Side-chain preferences of a nanobody against a DUF6894 family protein

The surface covered by the nanobody combines strands and helix of the target, a DUF6894 family protein from Hyphomicrobiales, with part of its C-terminal tail. Hydrophobic side chains lie among charged ones, and one strand offers its backbone for hydrogen bonding. All structures and effects described here come from a structural model and, however plausible, have not been checked by experiment.

Target sequence: MSRYFFNMVDGISISDPEGREFAGDLDGLRVEAIKDARQLISDAARSGSDISDRRFEICDEQGRLVLIVNFTEALDPEPQRPAVAAVHRR

Starting nanobody: QVQLQESGGGLVQAGGSLRLSCAASGSISRIYSMGWYRQAPGKQRELVAHSREGLSPYYADSVKGRFTISRDNAKNTVYLQMNSLKPEDTAVYYCNAKLADSLGFVDDYWGQGTQVTVSS

Modelled complex:
């Protein structure tokens, strides 16, 4: 169980002050980030806003940037992943 | 596998200028950020400046107005123009790069460091 901070970038950096506990690996963390981005895009669309040009910058408890998720990824089918890339995700 | 090569360090008199360069080579994926850290003897490594995708450059307060970071994405190279150098700028300067793979997972890479010495 580790805490991750889903900071958001929209021309400026917007901090996630609370973060969230997450027990899975980094592949699972990416799935969570895509789900969150979809929800935010849906909510913004109901208010007449397009936020698909934003991204998450996800940091661990040590402040290390571990994952970047562009909001456009939440609109696309999942791409094929290289097997080598899986070695770096935990 | 990514390698970072710093150059441009050396000895300079106070008030002088140096320009540091750092070139990334090897299996280069997307470079999310490049930047400079420094470490003086007996002190902790500190962030000096960095350039991140889609954001204005960051500068430590101690170097604002004197140092300028710039980036040449075509050459995978970052530069640090250091003007009005002071003895307290004396340190080993380290290049850092954060690279993202096609899925967005980030790895850090560090150079070996280049010595900057500012004499009074």
């Amino acid at each position: 169980m580790s805490r991750y901070f889903f900071n958001m970038v929209d021309g400026i950096s917007i901090s996630d002050p609370e973060g969230r506990e997450f027990a899975g690996d980094l592949d699972g963390l990416r799935v969570e980030a895509i789900k969150d981005a979809r929800q935010l895009i849906s909510d913004a669309a109901r208010s007449g806003s397009d936020i698909s040009d934003r991204r998450f910058e996800i940091c661990d408890e040590q402040g290390r940037l571990v994952l970047i998720v562009n909001f456009t990824e939440a609109l696309d089918p999942e791409p094929q992943r290289p097997a080598v890339a899986a070695v770096h995700r935990r | 596998q990514v390698q970072l090569q710093e150059s441009g360090g050396g000895l300079v008199q106070a008030g002088g200028s140096l320009r540091l360069s750092c070139a990334a080579s090897g299996s280069i994926s997307r470079i999310y950020s490049m930047g400079w850290y420094r470490q003086a003897p007996g002190k902790q490594r500190e962030l000096v400046a960095h350039s991140r995708e889609g954001l204005s450059p960051y500068y430590a307060d101690s170097v604002k107005g004197r140092f300028t970071i710039s980036r040449d994405n075509a050459k995978n190279t970052v530069y640090l123009q250091m003007n009005s150098l002071k003895p307290e700028d004396t340190a080993v300067y380290y290049c850092n790069a954060k690279l993202a793979d096609s899925l967005g997972f980030v790895d850090d890479y560090w150079g070996q460091g280049t010595q900057v010495t500012v004499s009074s």

Residues are numbered sequentially along each chain, not by an antibody scheme, and all mutations are in the binder. Initially, CDR3 runs beside a target strand, with binder G104 and V106 making backbone hydrogen bonds to target I68 and V66. Between them, F105 lies among target L26, D27, R30, L67 and R89. Binder Y32 in CDR1 and R52 in CDR2 both engage target E57. Each mutant is compared with the parent sequence, meaning the best design up to that point.

Mutant 1. L103→I in CDR3 reduces predicted binding. Both residues make a backbone hydrogen bond to target R30, but leucine rests against target R30 and R81, whereas isoleucine lies against Q80 and P82. Binder F105 also loses its contact with target R30. Earlier branching of the side chain may disturb the packing around this arginine, and small gains at binder Y32 and L55 do not compensate.

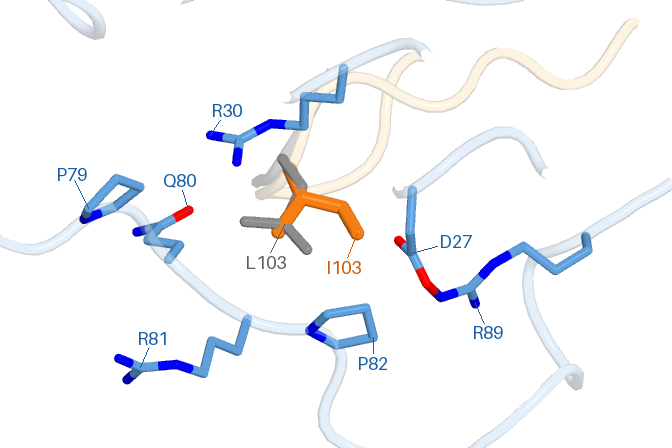
L103→I, with the old side chain in gray, the new one in orange and target residues, including R30, Q80, R81 and P82, in blue. In every panel, a dashed line is a polar contact in that particular model; some don't hold up in repeat predictions, and the text doesn't count them.

Mutant 2. D101→K in CDR3 is computed to be strongly unfavorable. The aspartate only grazes target R89, yet with lysine the model cannot place the binder reliably. Reversing the charge near an arginine-rich tail is a plausible cause, although no dependable contacts are available to support this.

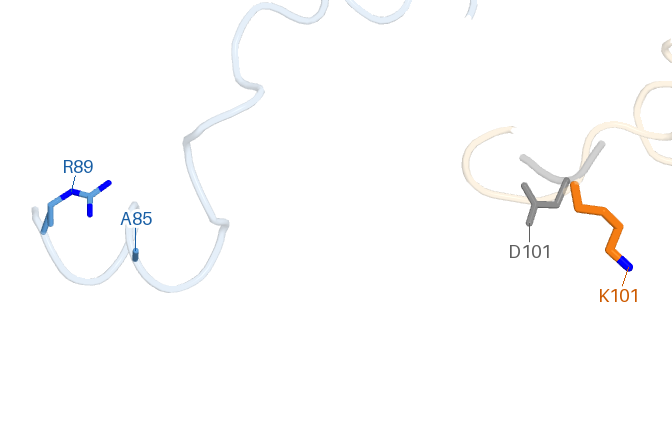
D101→K, shown with target A85 and R89.

Mutant 3. With F105→T in CDR3, predicted affinity is lower. The phenyl ring spans target L26 and L67 and reaches D27, R30 and R89, while threonine merely brushes L26, V66 and L67. A short, partly polar side chain probably leaves this pocket underfilled.

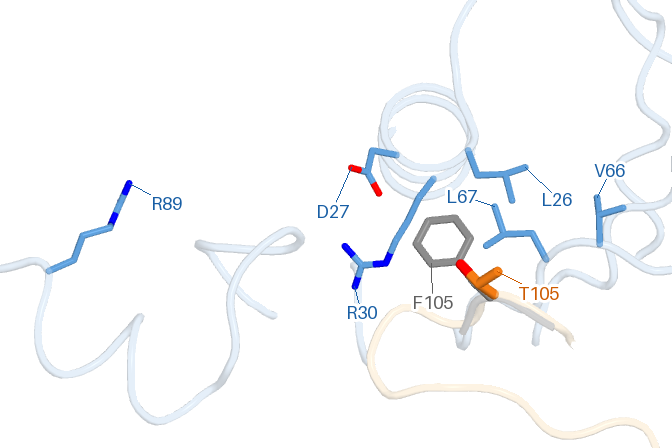
F105→T amid target L26, D27, R30, V66, L67 and R89.

Mutant 4. Y32→R in CDR1 lowers predicted affinity. Tyrosine hydrogen-bonds to target E57 and lies against E57, L65 and I68, but arginine keeps only the I68 contact. Although it could in principle pair with the glutamate, no salt bridge forms. The site appears to suit a flat ring tipped with a hydroxyl.

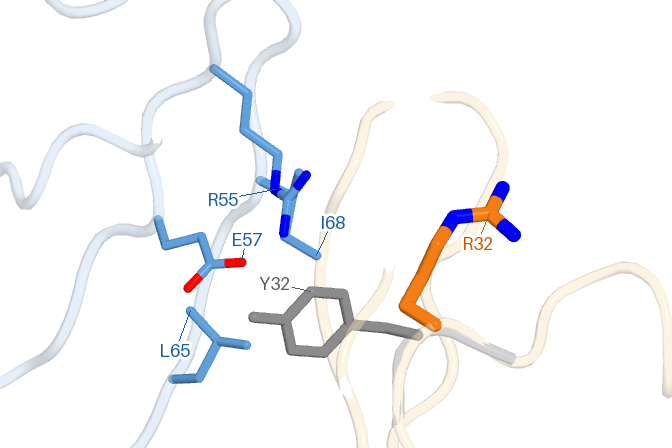
Y32→R beside target R55, E57, L65 and I68.

Mutant 5. Predicted binding is reduced by G54→Y in CDR2. Glycine scarcely meets target G11, whereas tyrosine covers V9, G11 and S13. The binder shifts, however: its L47 and H50 reach target R64 and G63, its own R30 approaches the like-charged target R55, and both Y32 and R52 lose their bonds to target E57. The new contacts seem a poor exchange for those polar interactions.

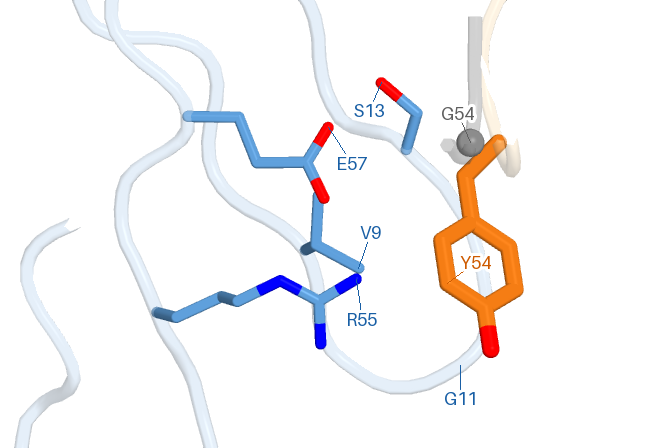
G54→Y, with the old binder laid onto the new pose, near target V9, G11, S13, R55 and E57.

Mutant 6. L55→V + A100→L, in CDR2 and CDR3 respectively, improves predicted binding. Leucine 100 settles against target I68, which alanine hardly reaches, while binder V106 loses its own contact there. At binder position 55, valine gives up the leucine's packing against target V9 and I12 and touches the surface only lightly. Binder Y32 now meets target R55, and R52 hydrogen-bonds to target S13, though it also nears the positive R55. Better coverage of I68 and an easier fit for CDR2 are both possible explanations, and the two mutations cannot be separated. The pair enters the parent sequence.

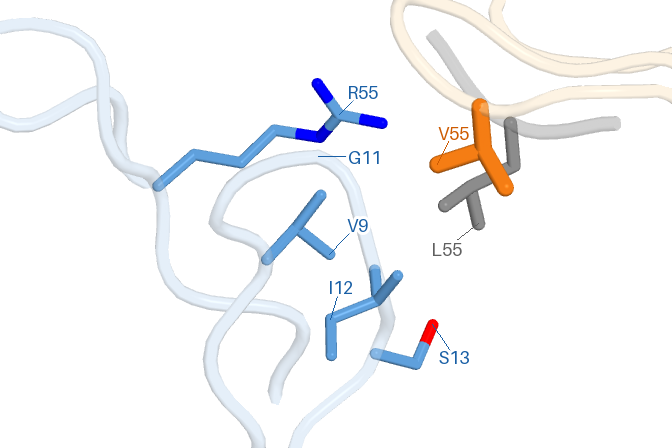
L55→V, one of the two mutations, beside target V9, G11, I12, S13 and R55.

Mutant 7. R52→Q + L103→W, in CDR2 and CDR3, is computed to be unfavorable. Glutamine removes the like-charge approach to target R55, but also the salt bridge to E57 and the hydrogen bond to S13, and binder E53 loses its backbone bond to target R55. Tryptophan retains the backbone bond to target R30, while its ring lies along Q80, R81, P82 and A85 instead of against R30. Either set of losses could account for the result.

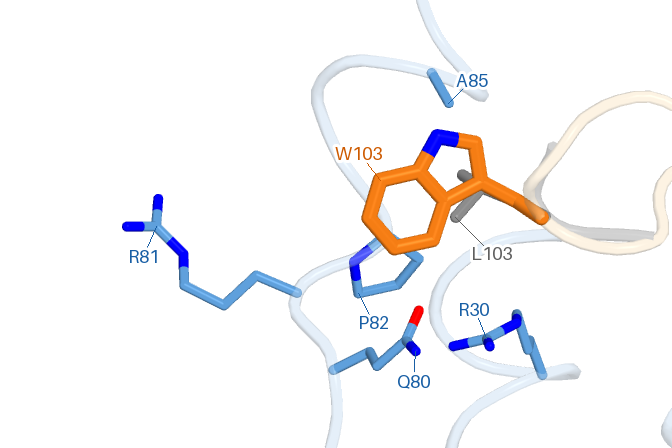
L103→W, one of the two mutations, with target R30, Q80, R81, P82 and A85.

Mutant 8. Predicted affinity is much lower with V55→F in CDR2. The ring makes firmer contact with target V9 than valine does, and binder L103 regains target R81, but Y32 no longer rests against target E57. Bulk here may displace the neighboring loops, although these modest changes do not fully explain so large an effect.

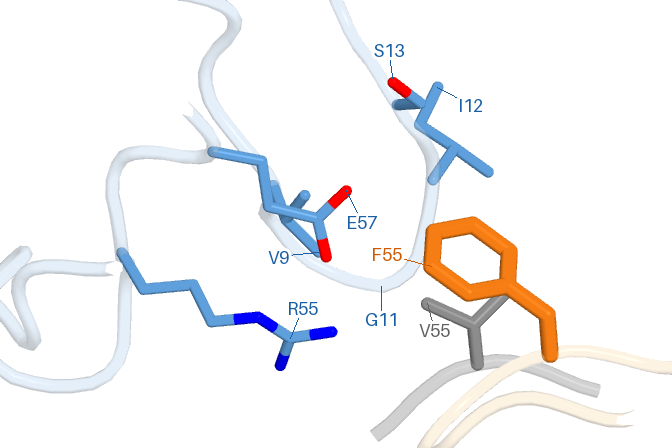
V55→F near target V9, G11, I12, S13, R55 and E57.

Mutant 9. S102→D in CDR3 raises predicted affinity. Serine has no persistent partner, whereas aspartate lies against target P82. No salt bridge appears in this model, but a negative charge may suit the arginine-rich tail, which would agree with the effect of D101→K. D102 is carried forward in the parent sequence.

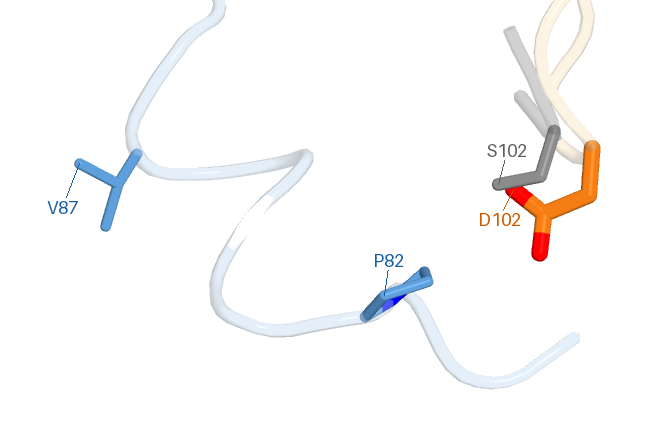
S102→D, shown with target P82 and V87.

Mutant 10. F105→Y sharply reduces predicted binding. The ring stays against target L26 and L67, and tyrosine adds hydrogen bonds to the side chain and backbone of D27. Contacts with target R30 and R89 disappear, however, and binder L103 also comes away from R30. Accommodating the hydroxyl seems to cost more in packing than the new bonds return.

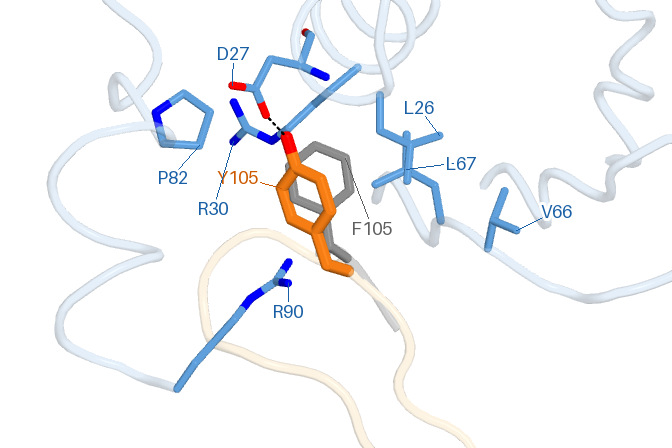
F105→Y among target L26, D27, R30, V66, L67, P82 and R90.

Mutant 11. L103→V + G104→L, both in CDR3, is computed to be highly unfavorable. In the parent sequence these residues make backbone hydrogen bonds to target R30 and I68, respectively, but the mutant has no reliable bound arrangement. A side chain at 104 may obstruct the close approach of the two backbones, though the shorter, branched residue at 103 could also contribute.

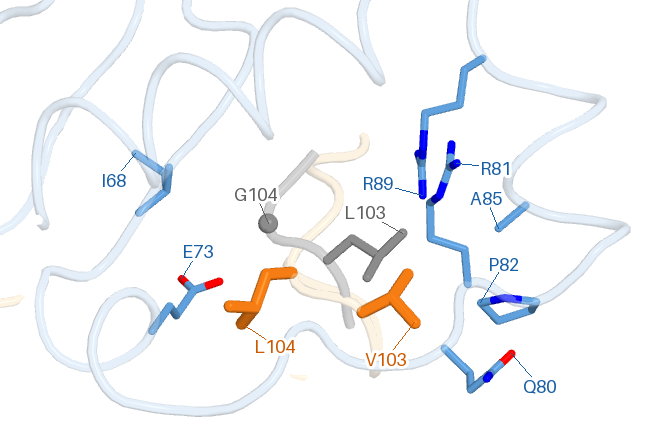
L103→V + G104→L, with the mutant laid onto the earlier design's pose, near target I68, E73, Q80, R81 and P82.

Mutant 12. For G104→Q + V106→Y, predicted affinity is far lower. The original CDR3 residues pair with the backbone of target I68 and V66, and the valine also lies along L65, V66 and L67. With both enlarged, the model again fails to settle on a complex. Loss of glycine is common to this mutant and the previous one, which suggests that it matters, but neither tests it alone.

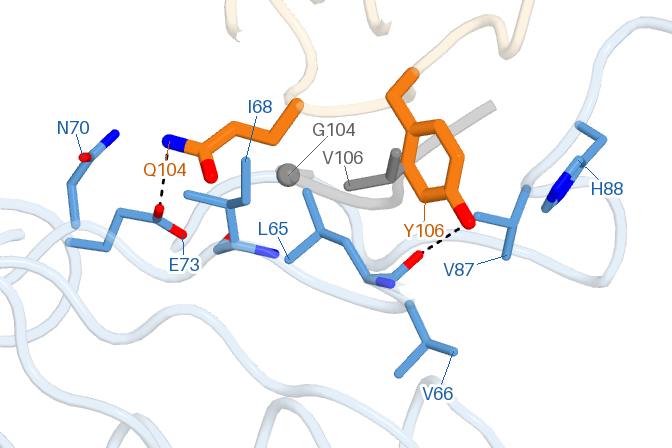
G104→Q + V106→Y beside target L65, V66, I68, N70 and E73.

Mutant 13. Predicted binding is greatly reduced with L100→I + F105→N in CDR3. Isoleucine preserves the contact with target I68. Asparagine, like threonine earlier, only skims target L26, V66 and L67, and the ring's contacts with R30 and R89 are gone. The vacated pocket is the likelier cause, although a cost from isoleucine cannot be excluded.

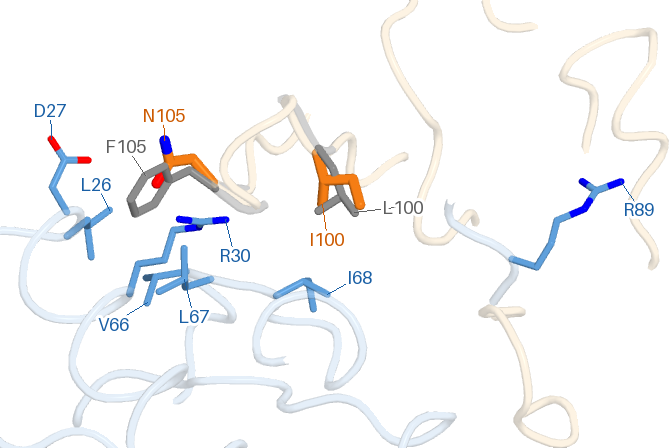
L100→I + F105→N, with target L26, D27, R30, L67, I68 and R89.

Mutant 14. G54→R leaves predicted binding essentially unchanged. Glycine is at the margin of target G11 and R55, and arginine adds only a like-charge approach to R55. Unlike tyrosine, it leaves the bonds to target E57 intact, so size alone does not seem to govern this position. The parent sequence keeps glycine.

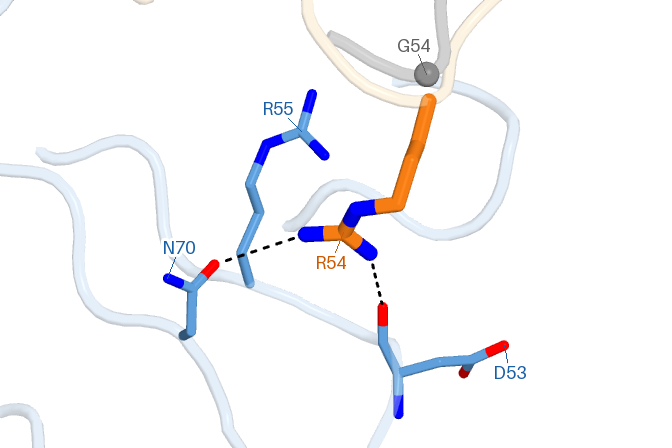
G54→R near target D53, R55 and N70.

Mutant 15. E53→P in CDR2 is computed to be favorable. Both residues make the same backbone hydrogen bond to target R55, so the contacts do not explain the gain. Proline restricts backbone rotation and may hold the loop in a shape suited to that bond. P53 joins the parent sequence.

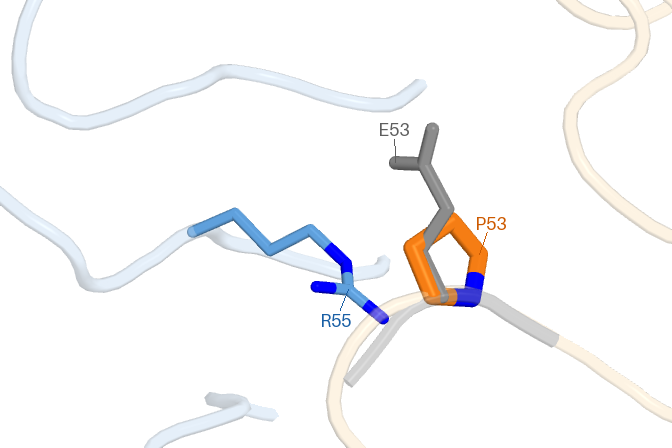
E53→P next to target R55.

Mutant 16. With P57→T + D107→S, in CDR2 and CDR3, predicted affinity is about the same. Neither residue at binder position 57 makes a lasting contact, and serine at 107 loses only a glancing approach to target H88. Both positions appear peripheral, and neither mutation is retained.

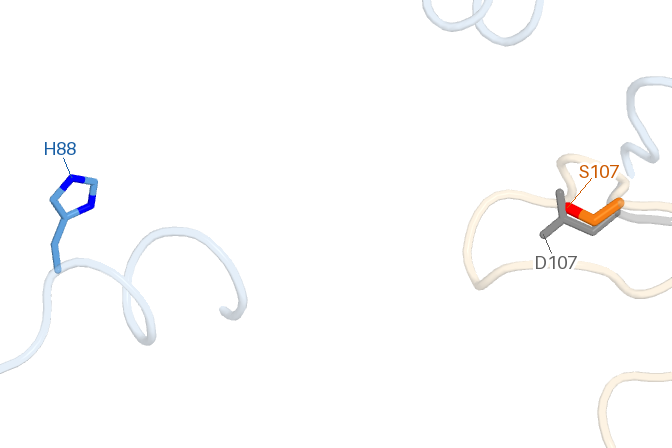
D107→S, one of the two mutations, near target H88.

Mutant 17. L100→I + F105→Y reduces predicted binding. Isoleucine again maintains the contact with target I68. Tyrosine hydrogen-bonds to target D27 and lies against L26, D27, L67 and R90, but once more lacks the contacts with R30 and R89, while binder L103 gains target P82. The penalty is milder than for F105→Y alone, but the parent sequence now contains P53, so the difference cannot be assigned to isoleucine.

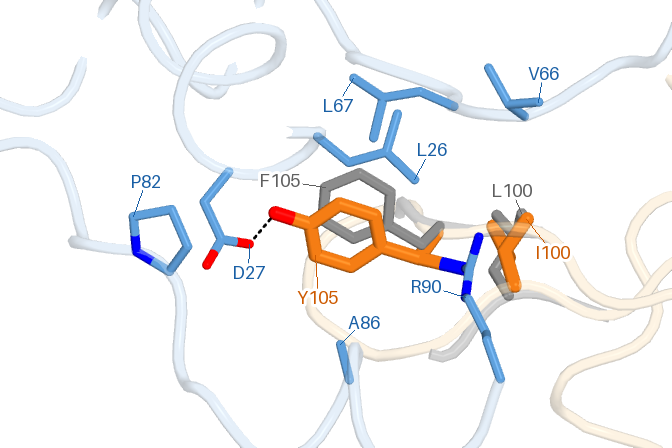
L100→I + F105→Y, with target L26, D27, V66, L67, P82 and R90.

Mutant 18. Predicted affinity is lower with F105→L. Leucine keeps the hydrophobic contacts with target L26 and L67 but not those with R30 and R89. Hydrophobicity alone therefore seems insufficient. Every replacement tried here loses contact with both arginines, which suggests that the plain phenyl ring is particularly well shaped to meet them.

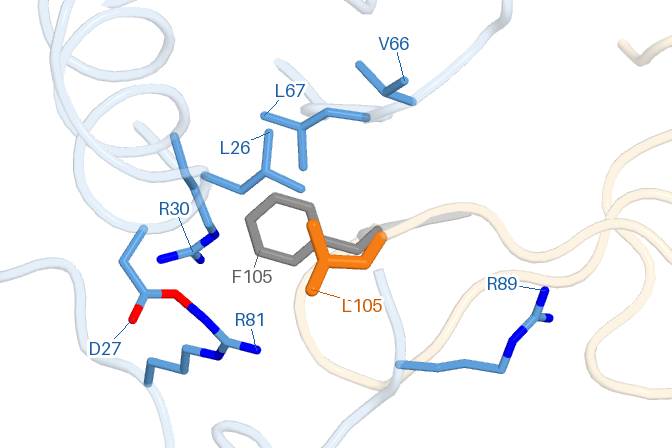
F105→L among target L26, D27, R30, V66, L67, R81 and R89.

The best design is mutant 15, which carries E53→P + L55→V + A100→L + S102→D. Its predicted binding is greatly improved over the starting nanobody, and its interface is modelled with confidence. In this complex binder D102 forms a salt bridge with target R81, and K98 lies against target L65.

Final nanobody: QVQLQESGGGLVQAGGSLRLSCAASGSISRIYSMGWYRQAPGKQRELVAHSRPGVSPYYADSVKGRFTISRDNAKNTVYLQMNSLKPEDTAVYYCNAKLLDDLGFVDDYWGQGTQVTVSS

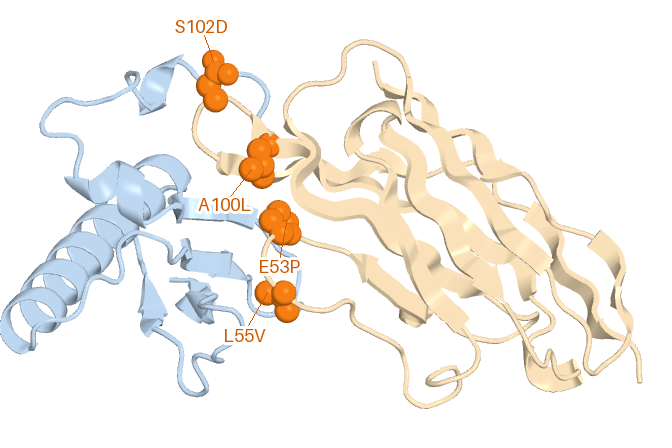
The whole final complex, with the target in pale blue, the binder in pale orange and side chains that differ from the start as orange spheres.

Against this target, the predictions favor a CDR3 that pairs with the backbone of target V66 and I68 through small residues, glycine at 104 and valine at 106, although these were only changed in combination. Binder position 105 calls for phenylalanine, bridging target L26 and L67 and the arginines R30 and R89, with leucine at 103 also resting against R30. Aspartates at 101 and 102 suit the basic tail. On the other side of the interface, the predictions favor binder Y32 and probably R52 bonded to target E57, and proline at 53. Leucine at 100, covering target I68, and valine at 55 are favored as a pair.

The changes to avoid, by the same predictions, are smaller or more polar residues at 105, lysine at 101, arginine at 32, isoleucine at 103, aromatic rings at 54 or 55, and added bulk around 104. New contacts tend not to pay when they come at the expense of those with target R30 or E57.